Target, an acylphosphatase from Candidatus Beckwithbacteria bacterium: MKKHLNITITGRVQGVGFRFFVKSLATKFNLSGFVKNQINGSVYLEIEGDTPNIEEFLVKIKQGPRNAKVQDFKIEEVKIKNFASFEILR

Starting design, an 88-residue minibinder: MNPLELFRALREFAIRELEKLAEQGRISERLKNIVIKALRSGDVETSEEVIDLLYFYQLEVAAAGNEKEEKALAELIKKAKKYLRENQ

A model of the two together, with the target as the first chain:
């Protein structure tokens, strides 16, 4: 079963390799979508794919890369948008 | 320097430092080539992204247990941030 999640991550999460970490994990778990830095200092991503793969992805993202301090996750499930790939956006 | 010029200069600086580290045996030729290829990719278009990419590879080598390469990349990141401060 496919899901689409919108995720906002707050904390010390910019300037620490977080977007490349997210892209690497999304590729590993066959997820599509995008990730971007927000002006307010948060990281925003949308991911789409099979539910088990999303669950594994979330476990790793909540840990974050070693130099990051993840304080909070806001997760919203929305309808499938059928992204073709995973991209870093600006 | 304008942001595009600074990005290109920082990327070139990082590439030169990666080449030096490999010549010194502090990182493998394989790691050097992987990071340089990534620095030249379309995923890296800003000075911030140069720094982010270097952090990503530091984390990758740390996860693989390669403390020597992790320290080498940590030094590169410090130098890259200094370069960025001095050339803004």
């Amino acid at each position: 079963m496919k899901k689409h999640l919108n995720i906002t991550i707050t904390g010390r999460v910019q300037g620490v390799g977080f977007r490349f970490f997210v892209k690497s994990l999304a590729t590993k778990f066959n997820l599509s979508g995008f990730v971007k830095n927000q002006i307010n200092g948060s990281v925003y991503l949308e991911i789409e794919g099979d539910t088990p793969n999303i669950e594994e992805f979330l476990v790793k993202i909540k840990q974050g890369p070693r130099n990051a301090k993840v304080q909070d996750f806001k997760i919203e499930e929305v309808k499938i948008k059928n992204f073709a790939s995973f991209e870093i956006l600006r | 320097m304008n942001p595009l010029e600074l990005f290109r200069a920082l990327r070139e600086f990082a590439i030169r430092e990666l080449e030096k580290l490999a010549e010194q045996g502090r990182i493998s030729e394989r790691l050097k080539n992987i990071v340089i290829k990534a620095l030249r990719s379309g995923d890296v278009e800003t000075s911030e992204e140069v720094i982010d990419l270097l952090y990503f590879y530091q984390l990758e080598v740390a996860a693989a247990g390669n403390e020597k390469e992790e320290k080498a990349l940590a030094e590169l990141i410090k130098k890259a941030k200094k370069y960025l401060r001095e050339n803004q």

The target site comprises helix residues R19, F20, F21, K23 and S24, strand residues N37 and I88, and loop residues G15, V16, G17, R66, N67 and R90. It combines exposed aromatic rings with several positive charges. The starting binder faces it mainly with helix 3 and the preceding loop. All structures and binding changes here are computed from predicted interfaces, and none is measured.

## Candidate 1: E45R + E49G

The binder's loop residue E45 forms a salt bridge with target R90, and E49 in helix 3 pairs with target R19 and R90. With both swapped, predicted binding is sharply reduced, and the starting design stays.

The model finds no reliable placement for the binder. Removing two acids and adding a positive charge beside arginines is a plausible cause, and glycine may also loosen the helix.

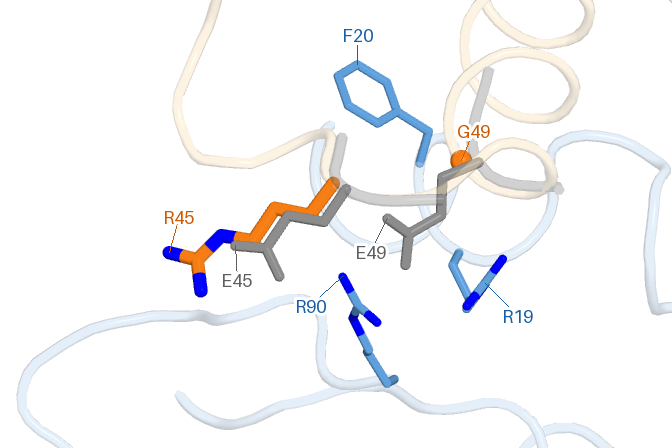
E45R + E49G near target R19, F20 and R90, with old side chains gray, new ones orange and target residues blue. In every panel, a dashed line is a polar contact in that particular model; the text counts only contacts that most of the models share.

## Candidate 2: E49D

This swap shortens the binder acid that bridges target R19 and R90 by one carbon. The modelled interface improves, making this the best design so far.

D49 keeps both salt bridges, while binder E45 loses its own to R90. The shorter side chain may hold the charge in place with less flexibility, though the contacts alone do not explain the gain.

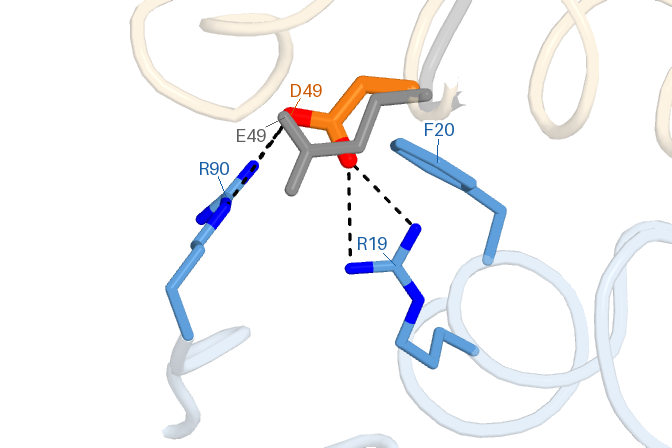
E49D with target R19, F20 and R90.

## Candidate 3: L53K + F56Y

In helix 3, binder L53 rests against target F20, and F56 against F20, F21 and S24. The pair of swaps is expected to reduce affinity greatly and is dropped.

No dependable binding pose emerges. A charge and a hydroxyl are probably costly to bury against these aromatic rings, but their separate effects are unknown.

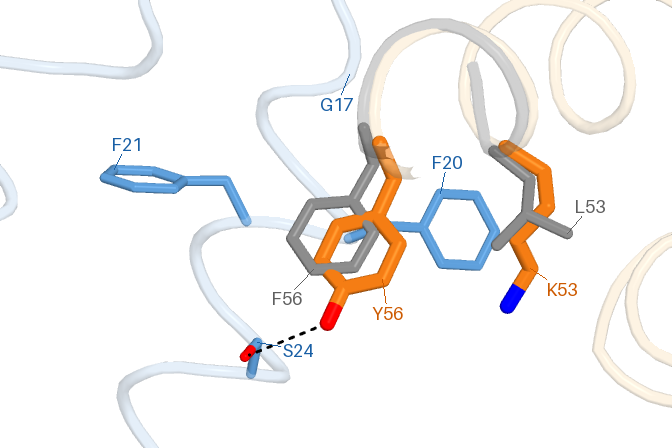
L53K + F56Y with target G17, F20, F21 and S24.

## Candidate 4: E45Q + L84F

Binder E45 now lies against target R90 without a salt bridge, and L84 in helix 4 has no consistent target contact. Predicted binding is improved, and both swaps carry forward.

Q45 still lies against R90, F84 makes no lasting contact, and binder Y55 gains one with target N67. A neutral amide seems sufficient at 45, and F84 might act through the binder's fold. Neither can be credited alone.

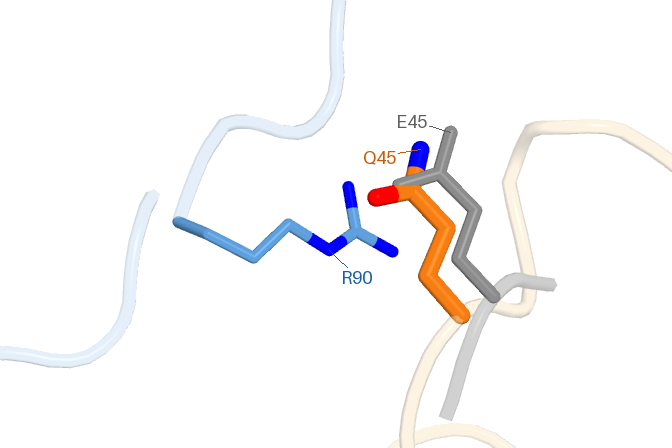
E45Q beside target R90.

## Candidate 5: Y55H + L59G

On helix 3, binder Y55 touches target G15, V16 and N67, while L59 touches P65 and R66. Together the swaps are expected to enhance affinity, so they join the best design so far.

H55 keeps only V16, and G59 just grazes R66. Binder A62 gains contact with R66, and D43 loses contact with target F20. Smaller side chains may let the helix settle differently against the target loops, but the contacts offer no clear explanation.

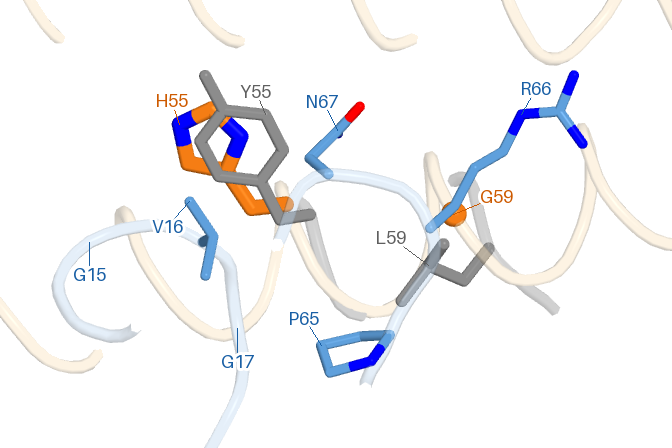
Y55H + L59G with target G15, V16, P65, R66 and N67.

## Candidate 6: D43S + F56W

Binder loop residue D43 touches target K23 and I88, with a salt bridge to K23 and a backbone hydrogen bond to R90. Binder F56 sits against target F20, F21 and S24. The modelled interface deteriorates badly, and neither swap is kept.

S43 retains the backbone bond but offers K23 only a hydrogen bond, while W56 has the same neighbours as F56. The lost charge pair, the bulkier ring or both could be responsible.

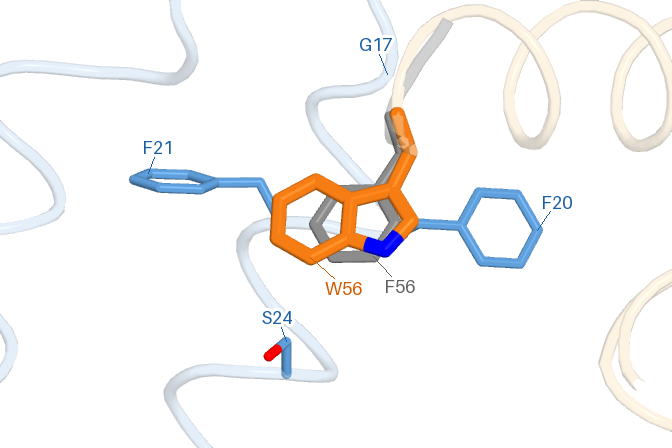
F56W with target G17, F20, F21 and S24.

## Candidate 7: Q45E + D49K

Binder Q45 rests on target R90, and D49 bridges target R19 and R90. Predicted binding is essentially unchanged, so the best design so far stands.

K49 lies along R19, F20 and R90, bringing like charges together at R19, and E45 only brushes target L89. Binder E48 picks up a salt bridge to R19, and A62 a backbone hydrogen bond to target R66, while D43 loses its backbone bond to R90. These shifts may offset one another, but tolerance of the charge reversal is not well explained.

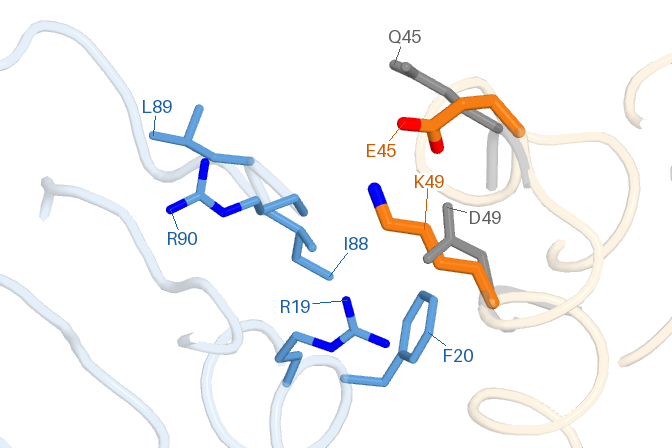
Q45E + D49K with target R19, F20, L89 and R90.

## Candidate 8: D52Y

Binder D52, in helix 3, sits against target G15, G17 and F20 and forms a salt bridge with R19. Tyrosine here brings a large drop in predicted binding and is set aside.

Y52 still touches G15 and F20 but loses G17 and the salt bridge. This spot appears to suit a small acid that fits close to the glycine loop while pairing with the arginine.

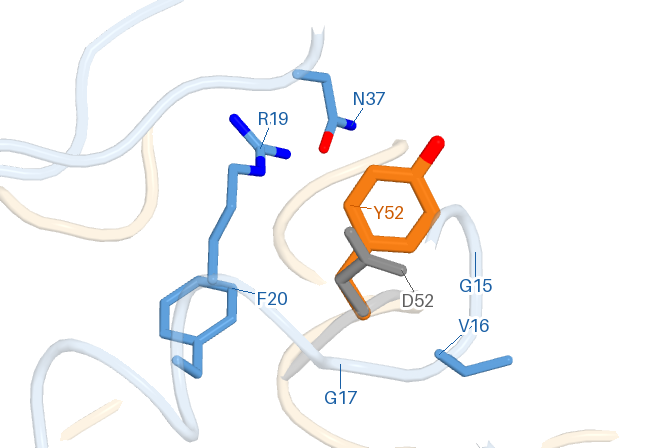
D52Y with target G15, G17, R19 and F20.

## Candidate 9: Q58L

Binder Q58 in helix 3 has only a glancing contact with target N67. The modelled interface holds about level, and Q58 stays.

L58 is just as peripheral, so there is probably little surface for its hydrophobic side chain to bury.

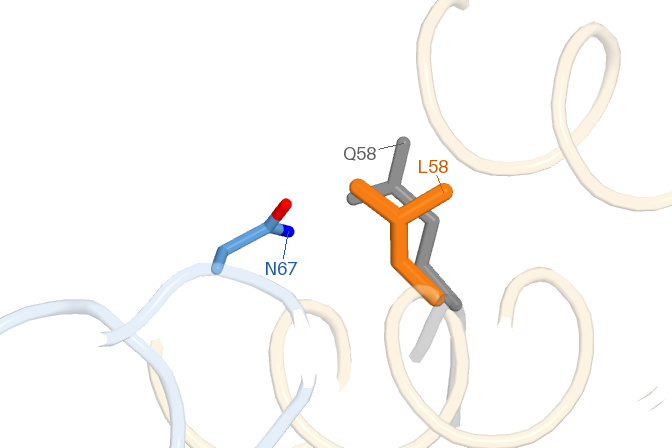
Q58L beside target N67.

## Candidate 10: D43R + Q45D

Both swaps fall in the binder loop, where D43 pairs with target K23, touches I88 and bonds to R90 through the backbone, and Q45 lies against R90. Predicted binding is strongly reduced, and the candidate is discarded.

R43 keeps the backbone bond but puts a positive charge near K23. D45 gains a salt bridge to R90, which does not rescue the pair. Repulsion at K23 is the likelier cause, though it is not isolated.

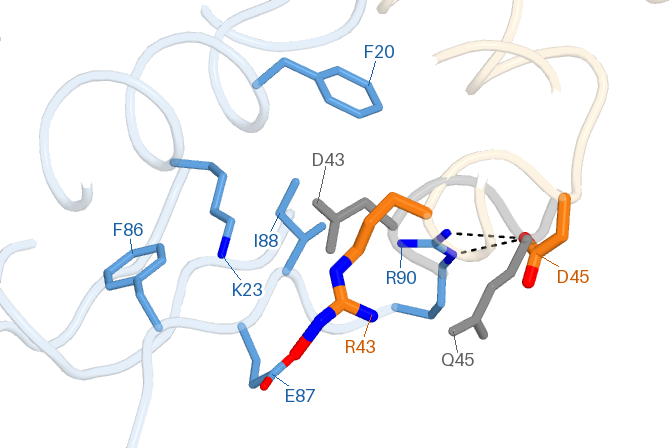
D43R + Q45D with target K23, I88 and R90.

## Candidate 11: D49Y

An aromatic ring replaces the binder acid that bridges target R19 and R90. This is expected to reduce affinity substantially, so D49 remains.

Y49 touches target R19, F20, I88 and R90, and binder E48 pairs with R19. However, D49's salt bridges are gone, and binder D43's backbone bond and Q45's contact with R90 are lost too. Since the lysine candidate held level, lost charge is probably not the whole reason; the rigid ring may displace R90 from the binder loop.

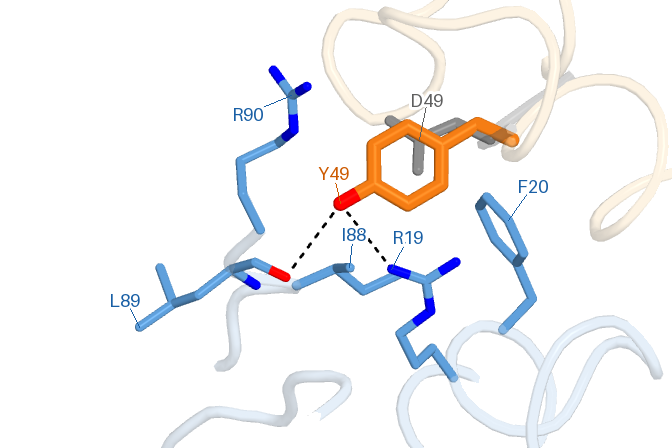
D49Y with target R19, F20, I88 and R90.

## Candidate 12: D52T + F56N

Binder D52 pairs with target R19 beside G15, G17 and F20, while F56 covers target F20, F21 and S24. The modelled interface deteriorates severely, and both swaps are dropped.

The binder can no longer be placed with confidence. Losing a charge pair and an aromatic contact together probably leaves helix 3 poorly anchored.

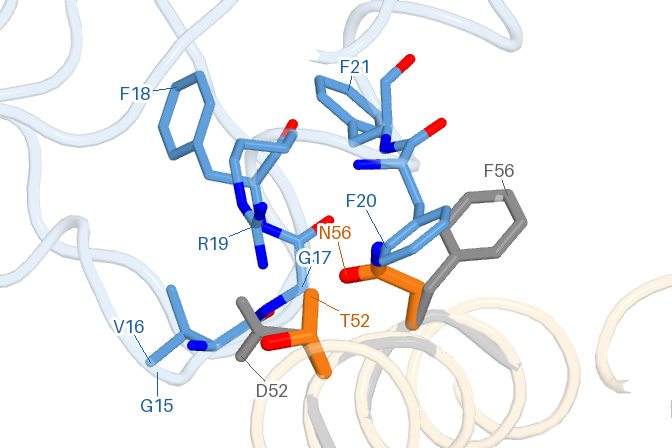
D52T + F56N laid onto the earlier design's pose, with target G15, G17, R19, F20 and F21.

## Candidate 13: D52V + E60K

Binder D52 bridges to target R19 at the glycine loop, whereas E60, further along helix 3, only skims target F21. Predicted binding falls steeply, and the best design so far is retained.

V52 keeps G15 and F20 but loses G17 and the salt bridge, and K60 grazes target S24. Binder Q45 and H55 also lose their contacts with target R90 and V16. The resemblance to D52Y points to position 52, although E60K may contribute.

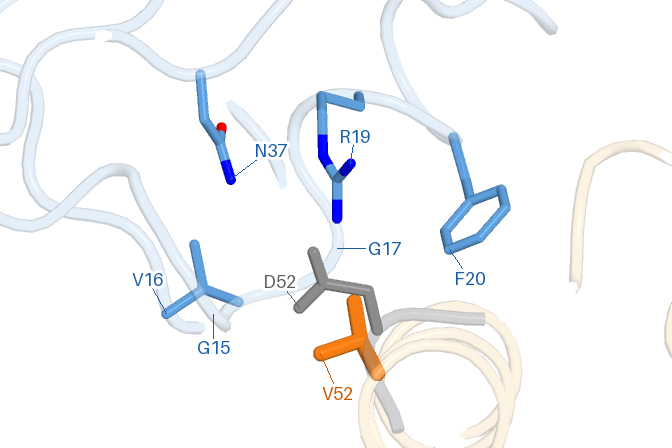
D52V with target G15, G17, R19 and F20.

## Candidate 14: D49Y + Q58H

The swaps replace binder D49, partner of target R19 and R90, and Q58, at the fringe near target N67. A large loss of affinity is expected, and neither carries forward.

Y49 now touches only target F20, and H58 remains marginal. Binder D43 loses its close fit against target K23 and I88 and its backbone bond to R90. D49Y alone was enough for a large predicted loss, so it is the likely cause.

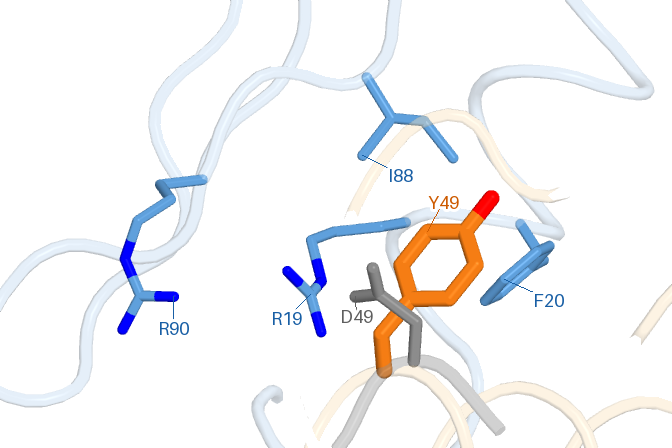
D49Y with target R19, F20, I88 and R90.

## Candidate 15: D52Q + A63G

Binder D52 touches target G15, G17 and F20 and pairs with R19, while A63 in helix 3 has no persistent target contact. The modelled interface is much poorer, so the pair is not adopted.

Q52 hydrogen bonds to the backbone of target V16 and G17 but makes no salt bridge, and binder Q45 loses target R90. G63 adds no contact. Either the missing charge or a more flexible helix could matter.

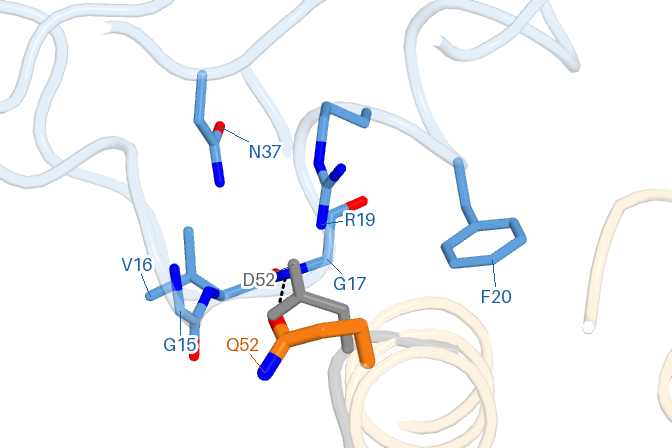
D52Q with target G15, V16, G17, R19 and F20.

## Candidate 16: D52Q

The same swap of the binder acid facing target R19 now comes alone. Predicted binding is again greatly reduced, and D52 stays.

Q52 makes the same backbone hydrogen bonds, while binder D43 and Q45 lose their snug contacts with target K23 and R90. The loss therefore does not require A63G. Hydrogen bonds from a longer, neutral side chain apparently cannot replace aspartate's charge and fit.

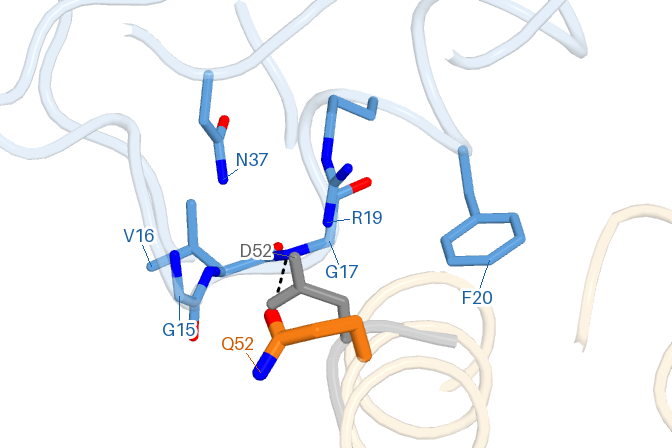
D52Q with target V16, G17, R19 and F20.

## Candidate 17: E48V

In the best design so far, binder E48 in helix 3 only lightly contacts target R19. Predicted binding is about the same with valine, and the swap is not kept.

V48 also just brushes R19. With D49 and D52 already pairing with that arginine, this acid seems dispensable.

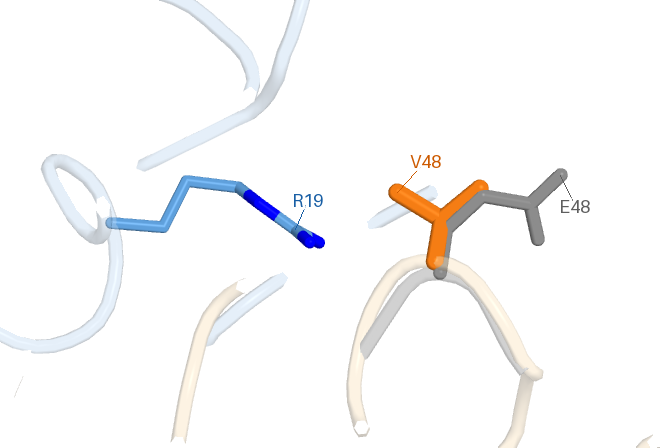
E48V beside target R19.

## Candidate 18: D49N + H55S

Binder D49 bridges target R19 and R90, and H55 leans on target V16. The modelled interface deteriorates markedly, leaving the best design so far in place.

N49 only grazes target R19, F20 and R90, while S55 keeps V16. Binder E48 pairs with R19, but D43 loses its backbone bond to R90. Asparagine may supply neither aspartate's charge nor lysine's reach, though H55S could share the cost.

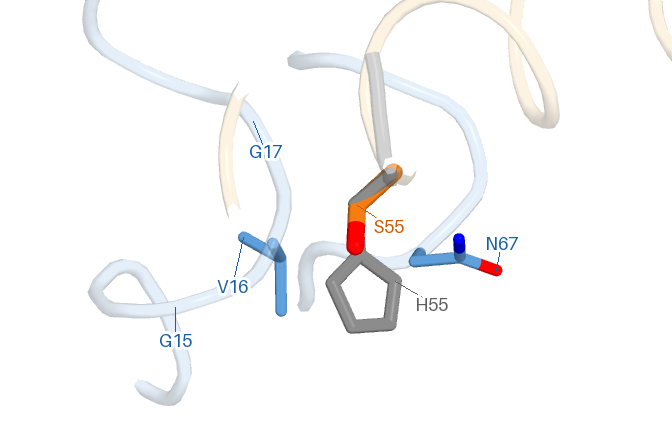
H55S with target G15, V16, G17 and N67.

## Candidate 19: D49N + G59W

Binder D49 pairs with target R19 and R90, while G59 scarcely meets target R66. The combination is expected to reduce affinity heavily and is dropped.

N49 touches only target F20, which binder D43 now also contacts. W59 spreads over target F21, P65 and R66. That added surface may fail to repay the lost salt bridges, or the large ring may itself crowd the interface.

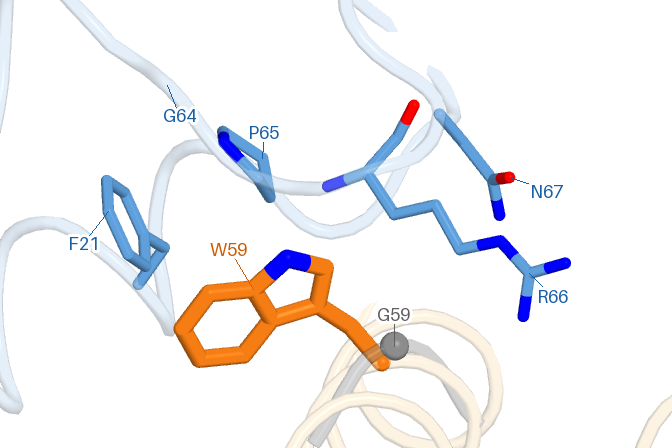
G59W with target F21, P65, R66 and N67.

## The best design

Candidate 5 is the overall best, carrying E45Q + E49D + Y55H + L59G + L84F. Its modelled interface is confident, and its predicted binding is greatly improved over the start.

Final sequence: MNPLELFRALREFAIRELEKLAEQGRISERLKNIVIKALRSGDVQTSEDVIDLLHFYQGEVAAAGNEKEEKALAELIKKAKKYFRENQ

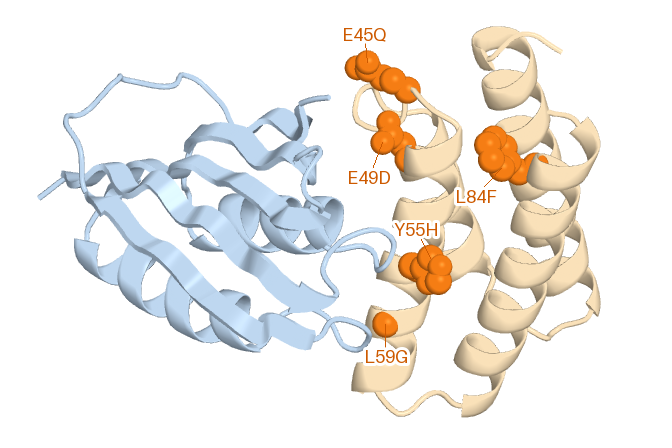
The whole final complex, with the target pale blue, the binder pale orange and side chains that differ from the start as orange spheres.

## What this target wants

The predictions favor short acids facing the target's positive residues, next to a hydrophobic patch over its phenylalanines. Binder D52, beside target G15, G17 and R19, has the clearest support: every candidate replacing it loses heavily in predicted binding. At 49, aspartate beats glutamate in bridging target R19 and R90. Tyrosine there fares poorly, as do both asparagine candidates, although lysine is tolerated together with Q45E. An acid at 43 facing target K23 also looks preferable, on the evidence of paired swaps.

For target F20, F21 and S24, the predictions favor keeping binder L53 and F56, with V44 also against F20. That evidence again comes from pairs, and F56's neighbour at 53 was changed only once. Neutral Q45 serves beside target R90, and the smaller H55 and G59 do better together than the original residues along the target loops. Binder positions 48 and 58 each accept a hydrophobic swap without benefit.

The changes to avoid are bulky or neutral residues at 52, an aromatic ring at 49, positive charge facing target K23 and polar groups in the hydrophobic patch. In these models, extra contacts or hydrogen bonds seldom make up for a lost, well-placed aspartate.